Interviewer: The target is a transcriptional regulator from Gammaproteobacteria: MVTCSQYDFIEIACMFNLPVQITLKNGEKHQGSAFDTGYDIERQECLFLDIDGEHISFPTEQLIAMRALKDNPHFSEVTFG

The starting design is a 64-residue minibinder: SKEEEEDRAAYLQFPKIMRKRIEKVKEGKMTLEEMISFFKWGRERFPKYREALDKLLEELLKQL

A model of the two together, with the target as the first chain:
């Protein structure tokens, strides 16, 4: 049996361009389509969402949860410790 | 079909992710076991492309 880490699901969301809601440590929630991971200018690893046509980055260390907004076989919600 | 097109599009992203992961392994930010575990997930997820995935892993491991 193959197991995935919490952070593998971020990549899976990007691979399938899943619509997600993320919850940040500051309590903010954002909805958009996951499409890539990368690094910002401060070298922090980020998740990139397409939110209404805008590409917005979120440092992955700021995520506390990611919920899929579309049924899929991979996850419904992931929490990050 | 639409399902096949979506599956192919997702598969095309998987090699890109693995190339990022081998760089993390080289930098000590990820263990080889973690990288291989995710590769195995992908190998099971994309059975049509298993031969190509096995060649990809072979190429990546040569970088170590």
């Amino acid at each position: 049996m193959v197991t995935c880490s919490q952070y593998d699901f971020i990549e899976i969301a990007c691979m399938f361009n899943l619509p997600v809601q993320i919850t940040l440590k500051n309590g903010e929630k954002h909805q958009g389509s996951a499409f890539d991971t990368g690094y910002d200018i401060e070298r922090q690893e980020c998740l990139f969402l397409d939110i209404d046509g805008e590409h917005i980055s979120f440092p992955t260390e700021q995520l506390i949860a990611m919920r899929a907004l579309k049924d899929n076989p991979h996850f419904s919600e992931v929490t990050f410790g | 079909s639409k399902e096949e097109e979506e599956d192919r599009a997702a598969y095309l992203q998987f090699p890109k992710i693995m190339r990022k992961r081998i760089e993390k392994v080289k930098e000590g930010k990820m263990t080889l076991e973690e990288m291989i575990s995710f590769f195995k997930w992908g190998r099971e997820r994309f059975p049509k492309y298993r031969e190509a995935l096995d060649k990809l892993l072979e190429e990546l491991l040569k970088q170590l």

How does it sit?

Designer: Its first two helices and a loop gather around a helical patch of the target. Binder Ala10, Gln13, Phe14, Ile17, Trp41 and Phe46 surround target Met15, while binder Phe38 rests against target Asp8 and Ile12. Binder Lys20, Arg21 and Lys24 form salt bridges with target Asp36, Asp8 and Glu45, respectively. These structures are modeled, and every binding effect is a prediction, not a measurement.

Interviewer: Binder Ile17 touches target Glu11 and Met15. Quick check on I17V: gain, loss, or wash?

Designer: A predicted wash, so the start remains the working design. Valine reaches both residues, suggesting the extra carbon is dispensable. Binder Lys16 gains a salt bridge to target Asp36, and binder Phe46 loses touch with target Met15.

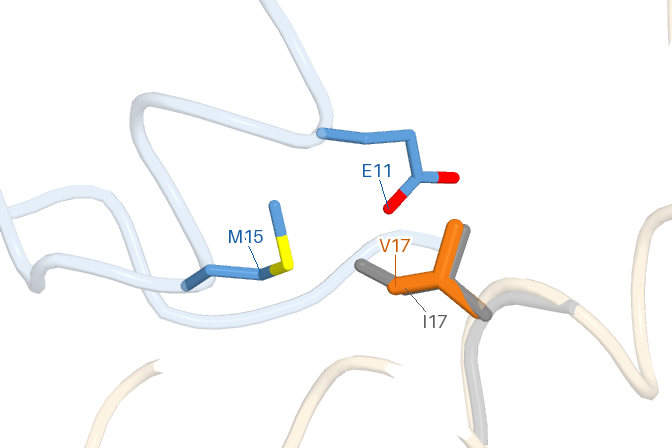
I17V beside target Glu11 and Met15, with the old side chain gray, the new one orange and target residues blue. Only one of the repeated predictions is pictured each time, with dashes for its possible hydrogen bonds; the discussion ignores those that don't recur across predictions.

Interviewer: Binder Ala10 touches target Met15 and Phe16, binder Gln13 touches that methionine, and binder Lys20 bonds with target Asp36 and Thr37. Is A10Q with Q13I and K20R affinity-enhancing, affinity-reducing, or neutral?

Designer: Strongly affinity-reducing in the prediction, and it is dropped. No reliable pose emerges. Glutamine might crowd the space alanine fits, but the three effects cannot be separated.

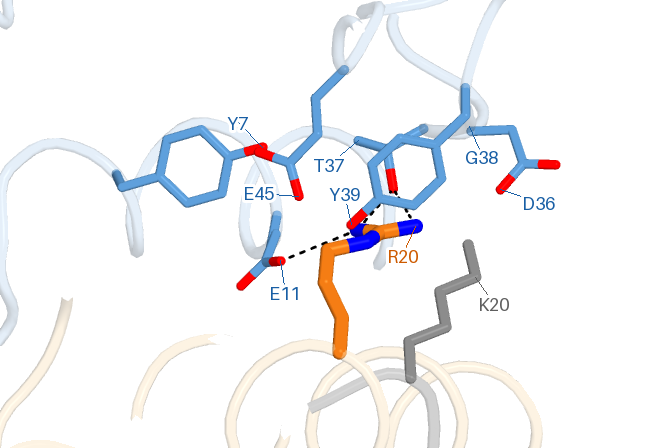
K20R with nearby target residues including Asp36, Thr37 and Glu45.

Interviewer: Binder Lys40 lies against target Val2. Does K40L leave affinity intact?

Designer: Yes, predicted affinity is intact, and the working design keeps lysine. Leucine touches the same loop residue, so this contact probably depends on the side chain's carbons more than its charge.

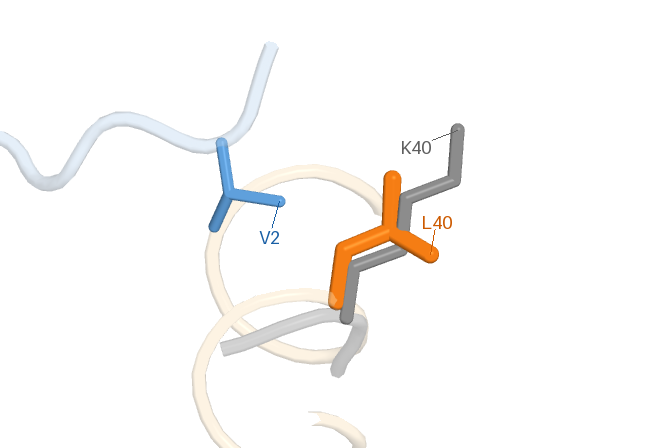
K40L next to target Val2.

Interviewer: Back to binder Ile17, on target Glu11 and Met15. I'm curious whether I17N holds the target more firmly.

Designer: No, less firmly in the model, so isoleucine stays. Asparagine touches only target Glu11. Binder Phe38 loses target Ile12 and binder Phe46 loses target Met15, although binder Arg21 gains a salt bridge to target Glu11. A polar amide probably suits this greasy neighborhood poorly.

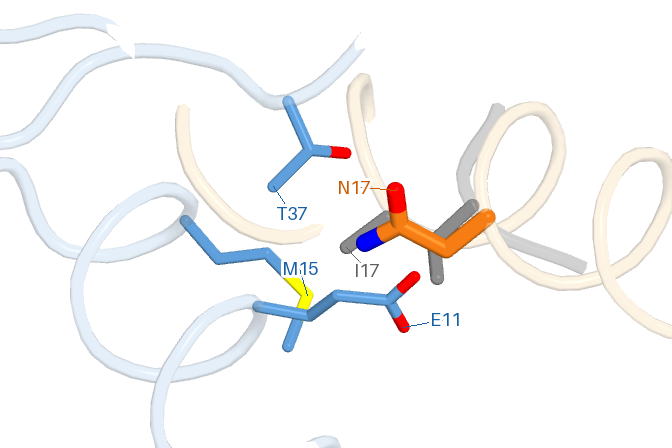
I17N among target Glu11, Met15 and Thr37.

Interviewer: Binder Arg21 pairs with target Asp8. After R21A, does the design bind more or less avidly?

Designer: Far less avidly, by prediction, so arginine stays. The variant has no dependable placement. Alanine offers neither charge nor reach, making the missing salt bridge a likely cause.

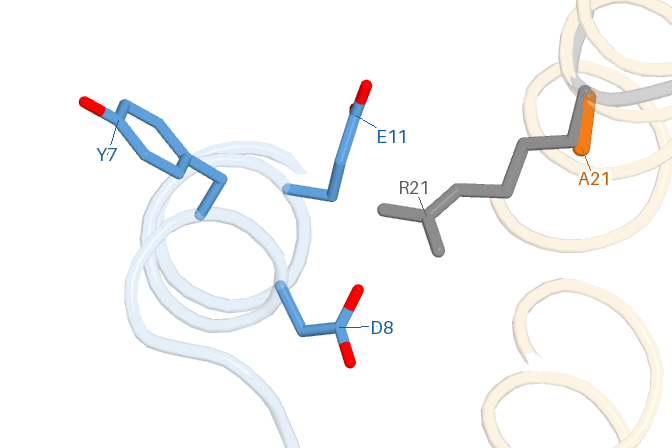
R21A laid onto the earlier design's pose, near target Tyr7, Asp8 and Glu11.

Interviewer: Phe46, in the binder's loop, covers target Met15 and Phe16. Does F46V make the binder stickier?

Designer: No, it is predicted to be much less sticky and is set aside. Valine makes no lasting target contact, and a new bridge from binder Lys16 to target Asp36 does not compensate. Valine is probably too short to reach the hydrophobic patch.

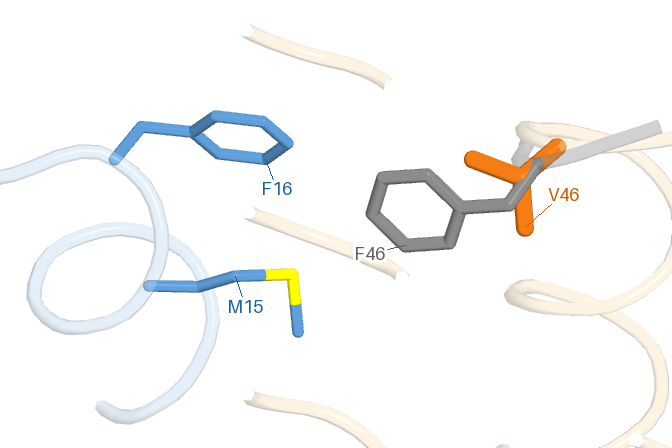
F46V beside target Met15 and Phe16.

Interviewer: Binder Phe38, in the second helix, meets target Asp8 and Ile12. F38L: gain, loss, or wash?

Designer: A large predicted loss, so phenylalanine remains. There is no trustworthy pose to inspect. Leucine is also hydrophobic, which suggests that the ring's size or flat shape matters.

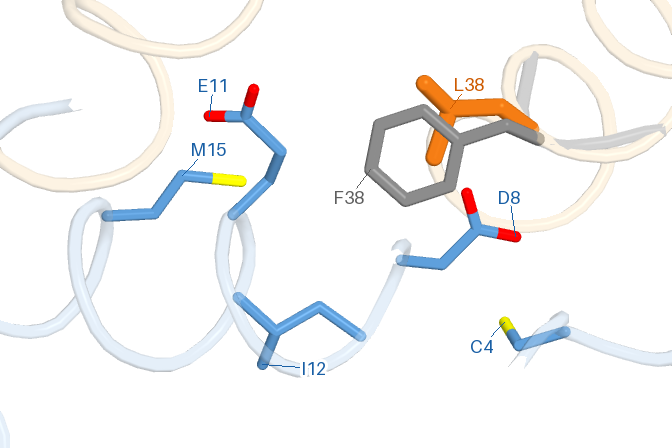
F38L overlaid on the earlier design's pose, with target Cys4, Asp8, Glu11, Ile12 and Met15.

Interviewer: Binder Gln13 touches target Met15, binder Ile17 touches target Glu11 and Met15, and binder Met35 has no stable target contact. How would you classify Q13K, I17V and M35F together?

Designer: Affinity-enhancing in the model, and this becomes the working design. Binder Lys13 keeps target Met15 and adds hydrogen bonds to target Asn17 and the backbone of target Cys14. Binder Val17 touches only target Glu11, and binder Phe35 stays off the interface. Binder Phe38 gains target Glu11, while binder Phe46 loses target Met15. The hydrogen bonds may help, but this variant isolates no single mutation.

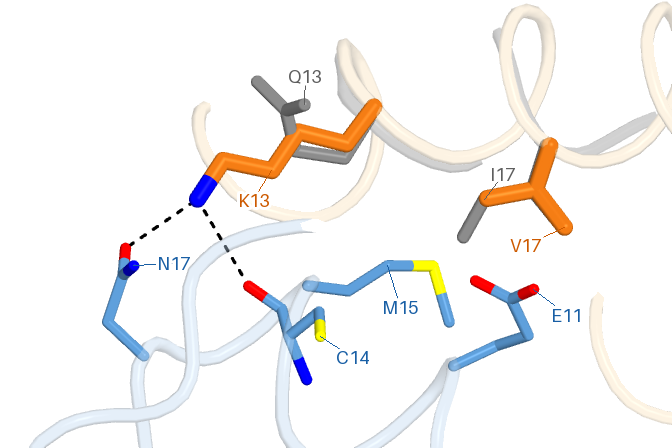
Q13K and I17V with target Glu11, Cys14, Met15 and Asn17.

Interviewer: Binder Val17 now rests on target Glu11. Does the reversal, V17I, leave affinity intact?

Designer: Yes, computed affinity is about the same, so valine stays. Binder Ile17 and Phe46 regain target Met15, while binder Lys20 loses a hydrogen bond to target Thr37. The preceding gain therefore probably comes from Q13K, M35F or both.

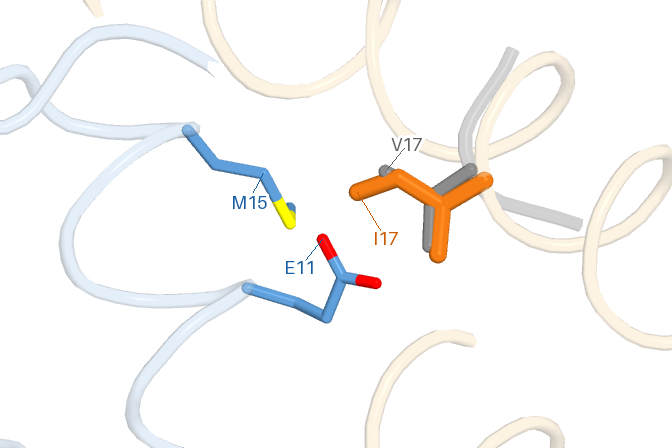
V17I beside target Glu11 and Met15.

Interviewer: Binder Lys20 bonds with target Asp36 and Thr37, binder Arg21 with target Asp8, and binder Ser37 with the backbone of target Thr3. Do K20V, R21G and S37A together hold the target more firmly?

Designer: No, far less firmly by prediction, and none is kept. The model settles on no clear pose. All three remove polar bonding groups, and glycine can weaken a helix. Losing the arginine might suffice, given R21A.

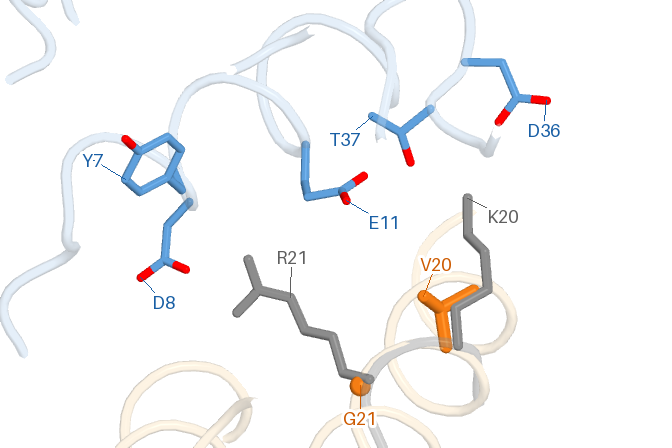
K20V and R21G laid onto the earlier design's pose, near target residues including Asp8, Asp36 and Thr37.

Interviewer: Binder Phe38 now touches target Glu11 as well as Asp8 and Ile12. With F38L in this background, does the design bind more or less avidly?

Designer: Far less avidly, the model suggests, and the ring stays. Again there is no reliable pose. The same result in two backgrounds strengthens the inference that leucine cannot fill this site.

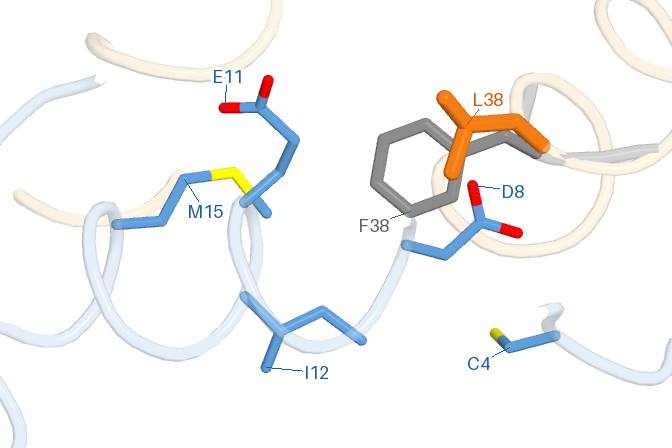
F38L superimposed on the earlier design's pose, among target residues including Asp8, Glu11 and Ile12.

Interviewer: Binder Val17 sits against target Glu11. Does V17K make the binder stickier?

Designer: No, less sticky in the prediction, so valine remains. The lysine touches target Glu11 and Met15 and forms salt bridges with target Glu11 and Asp36, but binder Lys20 loses its own bridge to that aspartate. Competition between the lysines, or the cost of partly burying a charge, may outweigh the new pairings.

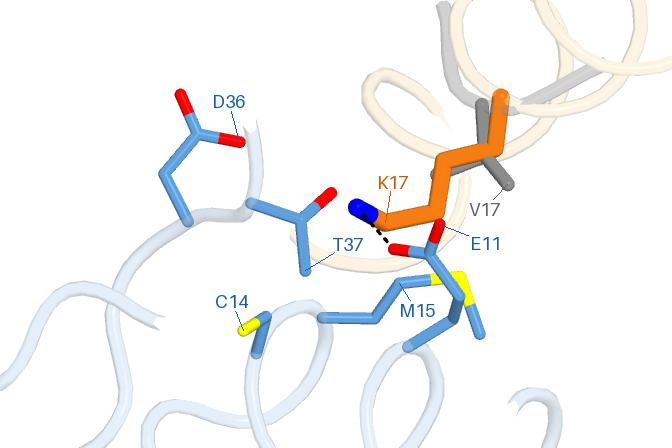
V17K with target residues including Glu11, Met15 and Asp36.

Interviewer: Binder Phe14 touches target Met15, binder Lys20 bonds with target Asp36 and Thr37, and binder Arg45 lies against target Phe16 and His74. F14V, K20G and R45K together: gain, loss, or wash?

Designer: A large computed loss, leaving the working design unchanged. No convincing pose appears. Reduced packing, lost polar bonds and a glycine within a helix could each contribute.

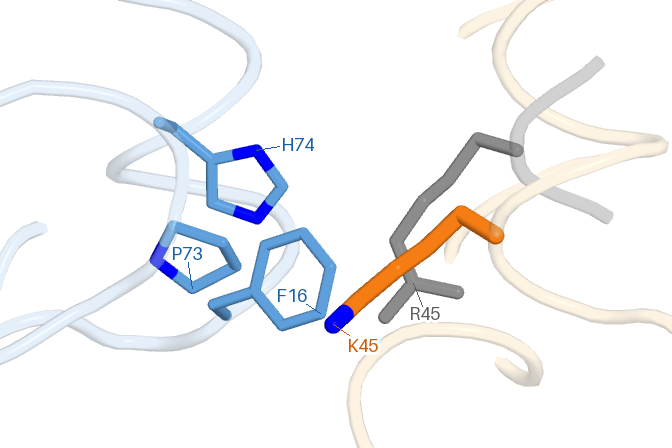
R45K near target Phe16, Pro73 and His74.

Interviewer: Binder Pro15 makes no consistent target contact. Is P15V affinity-enhancing, affinity-reducing, or neutral?

Designer: Affinity-enhancing by prediction, and it joins the working design. Valine makes no consistent contact either, and binder Lys20 loses its bonds to target Asp36 and the Thr37 backbone. The contacts do not explain the gain. Proline interrupts helical hydrogen bonding, so replacing it may steady the first helix.

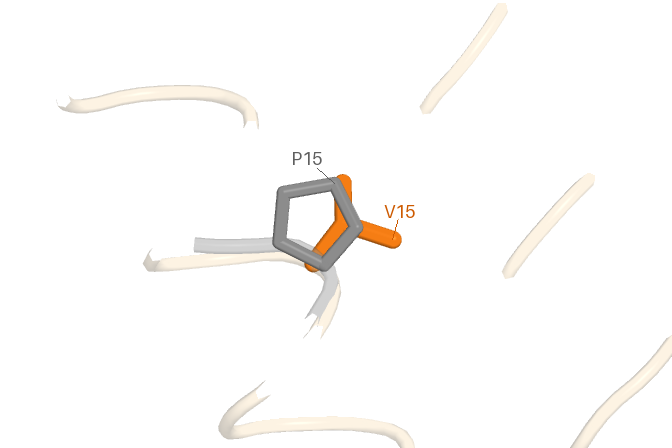
P15V, with no target residue close enough to be drawn.

Interviewer: Binder Phe14 touches target Met15, binder Arg21 pairs with target Asp8, and binder Phe46 now just grazes target Met15 and Phe16. Do F14Q, R21K and F46M together leave affinity intact?

Designer: No, predicted affinity drops sharply, and the variant is discarded. Its placement is uncertain. Two aromatic rings disappear, and lysine keeps arginine's charge without its geometry, but I cannot say which matters most.

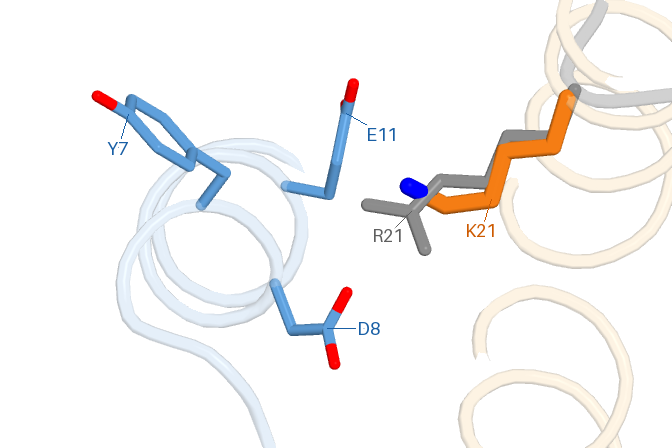
R21K laid onto the earlier design's pose, beside target Tyr7, Asp8 and Glu11.

Interviewer: Binder Lys13 touches target Met15 and hydrogen-bonds to target Asn17 and the Cys14 backbone. I'm curious whether K13H holds the target more firmly than the working design does.

Designer: Yes, more firmly in the model, and it is kept. Histidine gives up those hydrogen bonds and nestles against target Cys14 and Met15. Binder Lys16 bridges to target Asp36, binder Lys20 regains the backbone of target Thr37, and binder Phe38 trades target Met15 for Cys4. A compact ring may fit here better than a flexible chain.

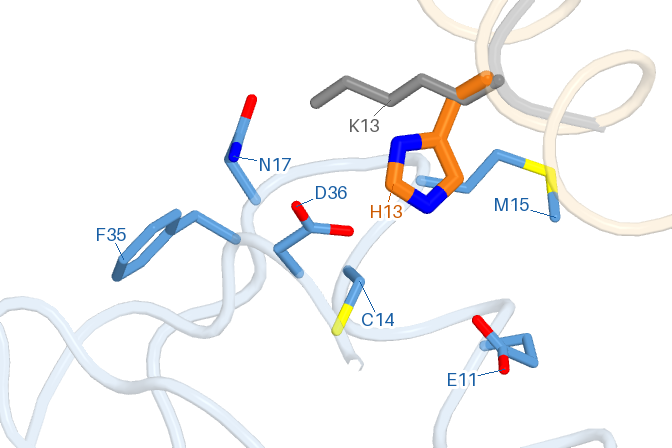
K13H among target residues including Cys14, Met15 and Asn17.

Interviewer: Which design comes out best overall?

Designer: The one carrying Q13H, P15V, I17V and M35F. It is predicted to bind far better than the start, with a confidently modeled interface. Its sequence is: SKEEEEDRAAYLHFVKVMRKRIEKVKEGKMTLEEFISFFKWGRERFPKYREALDKLLEELLKQL

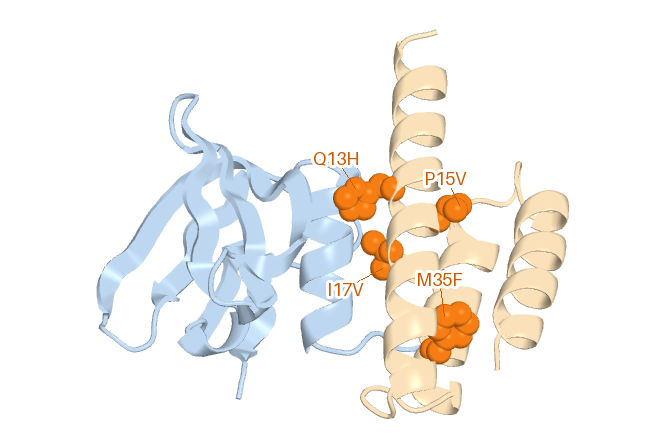
The final complex, with the target pale blue, the binder pale orange and side chains that differ from the start as orange spheres.

Interviewer: What does this target want from a binder?

Designer: The predictions favor hydrophobic cover over target Ile12, Met15 and Phe16, bordered by positive charges. The clearest evidence supports binder Phe38, binder Phe46 and the pairing of binder Arg21 with target Asp8. Binder Ala10, Phe14, Lys20, Trp41 and Arg45 also line the interface, though no variant tests them alone.

On the binder, the predictions also favor histidine at 13, valine over proline at 15, and valine or isoleucine at 17, while 40 accepts lysine or leucine. They disfavor shrinking the rings at 38 and 46, removing the arginine at 21, and putting asparagine or lysine at 17, even when that creates new salt bridges.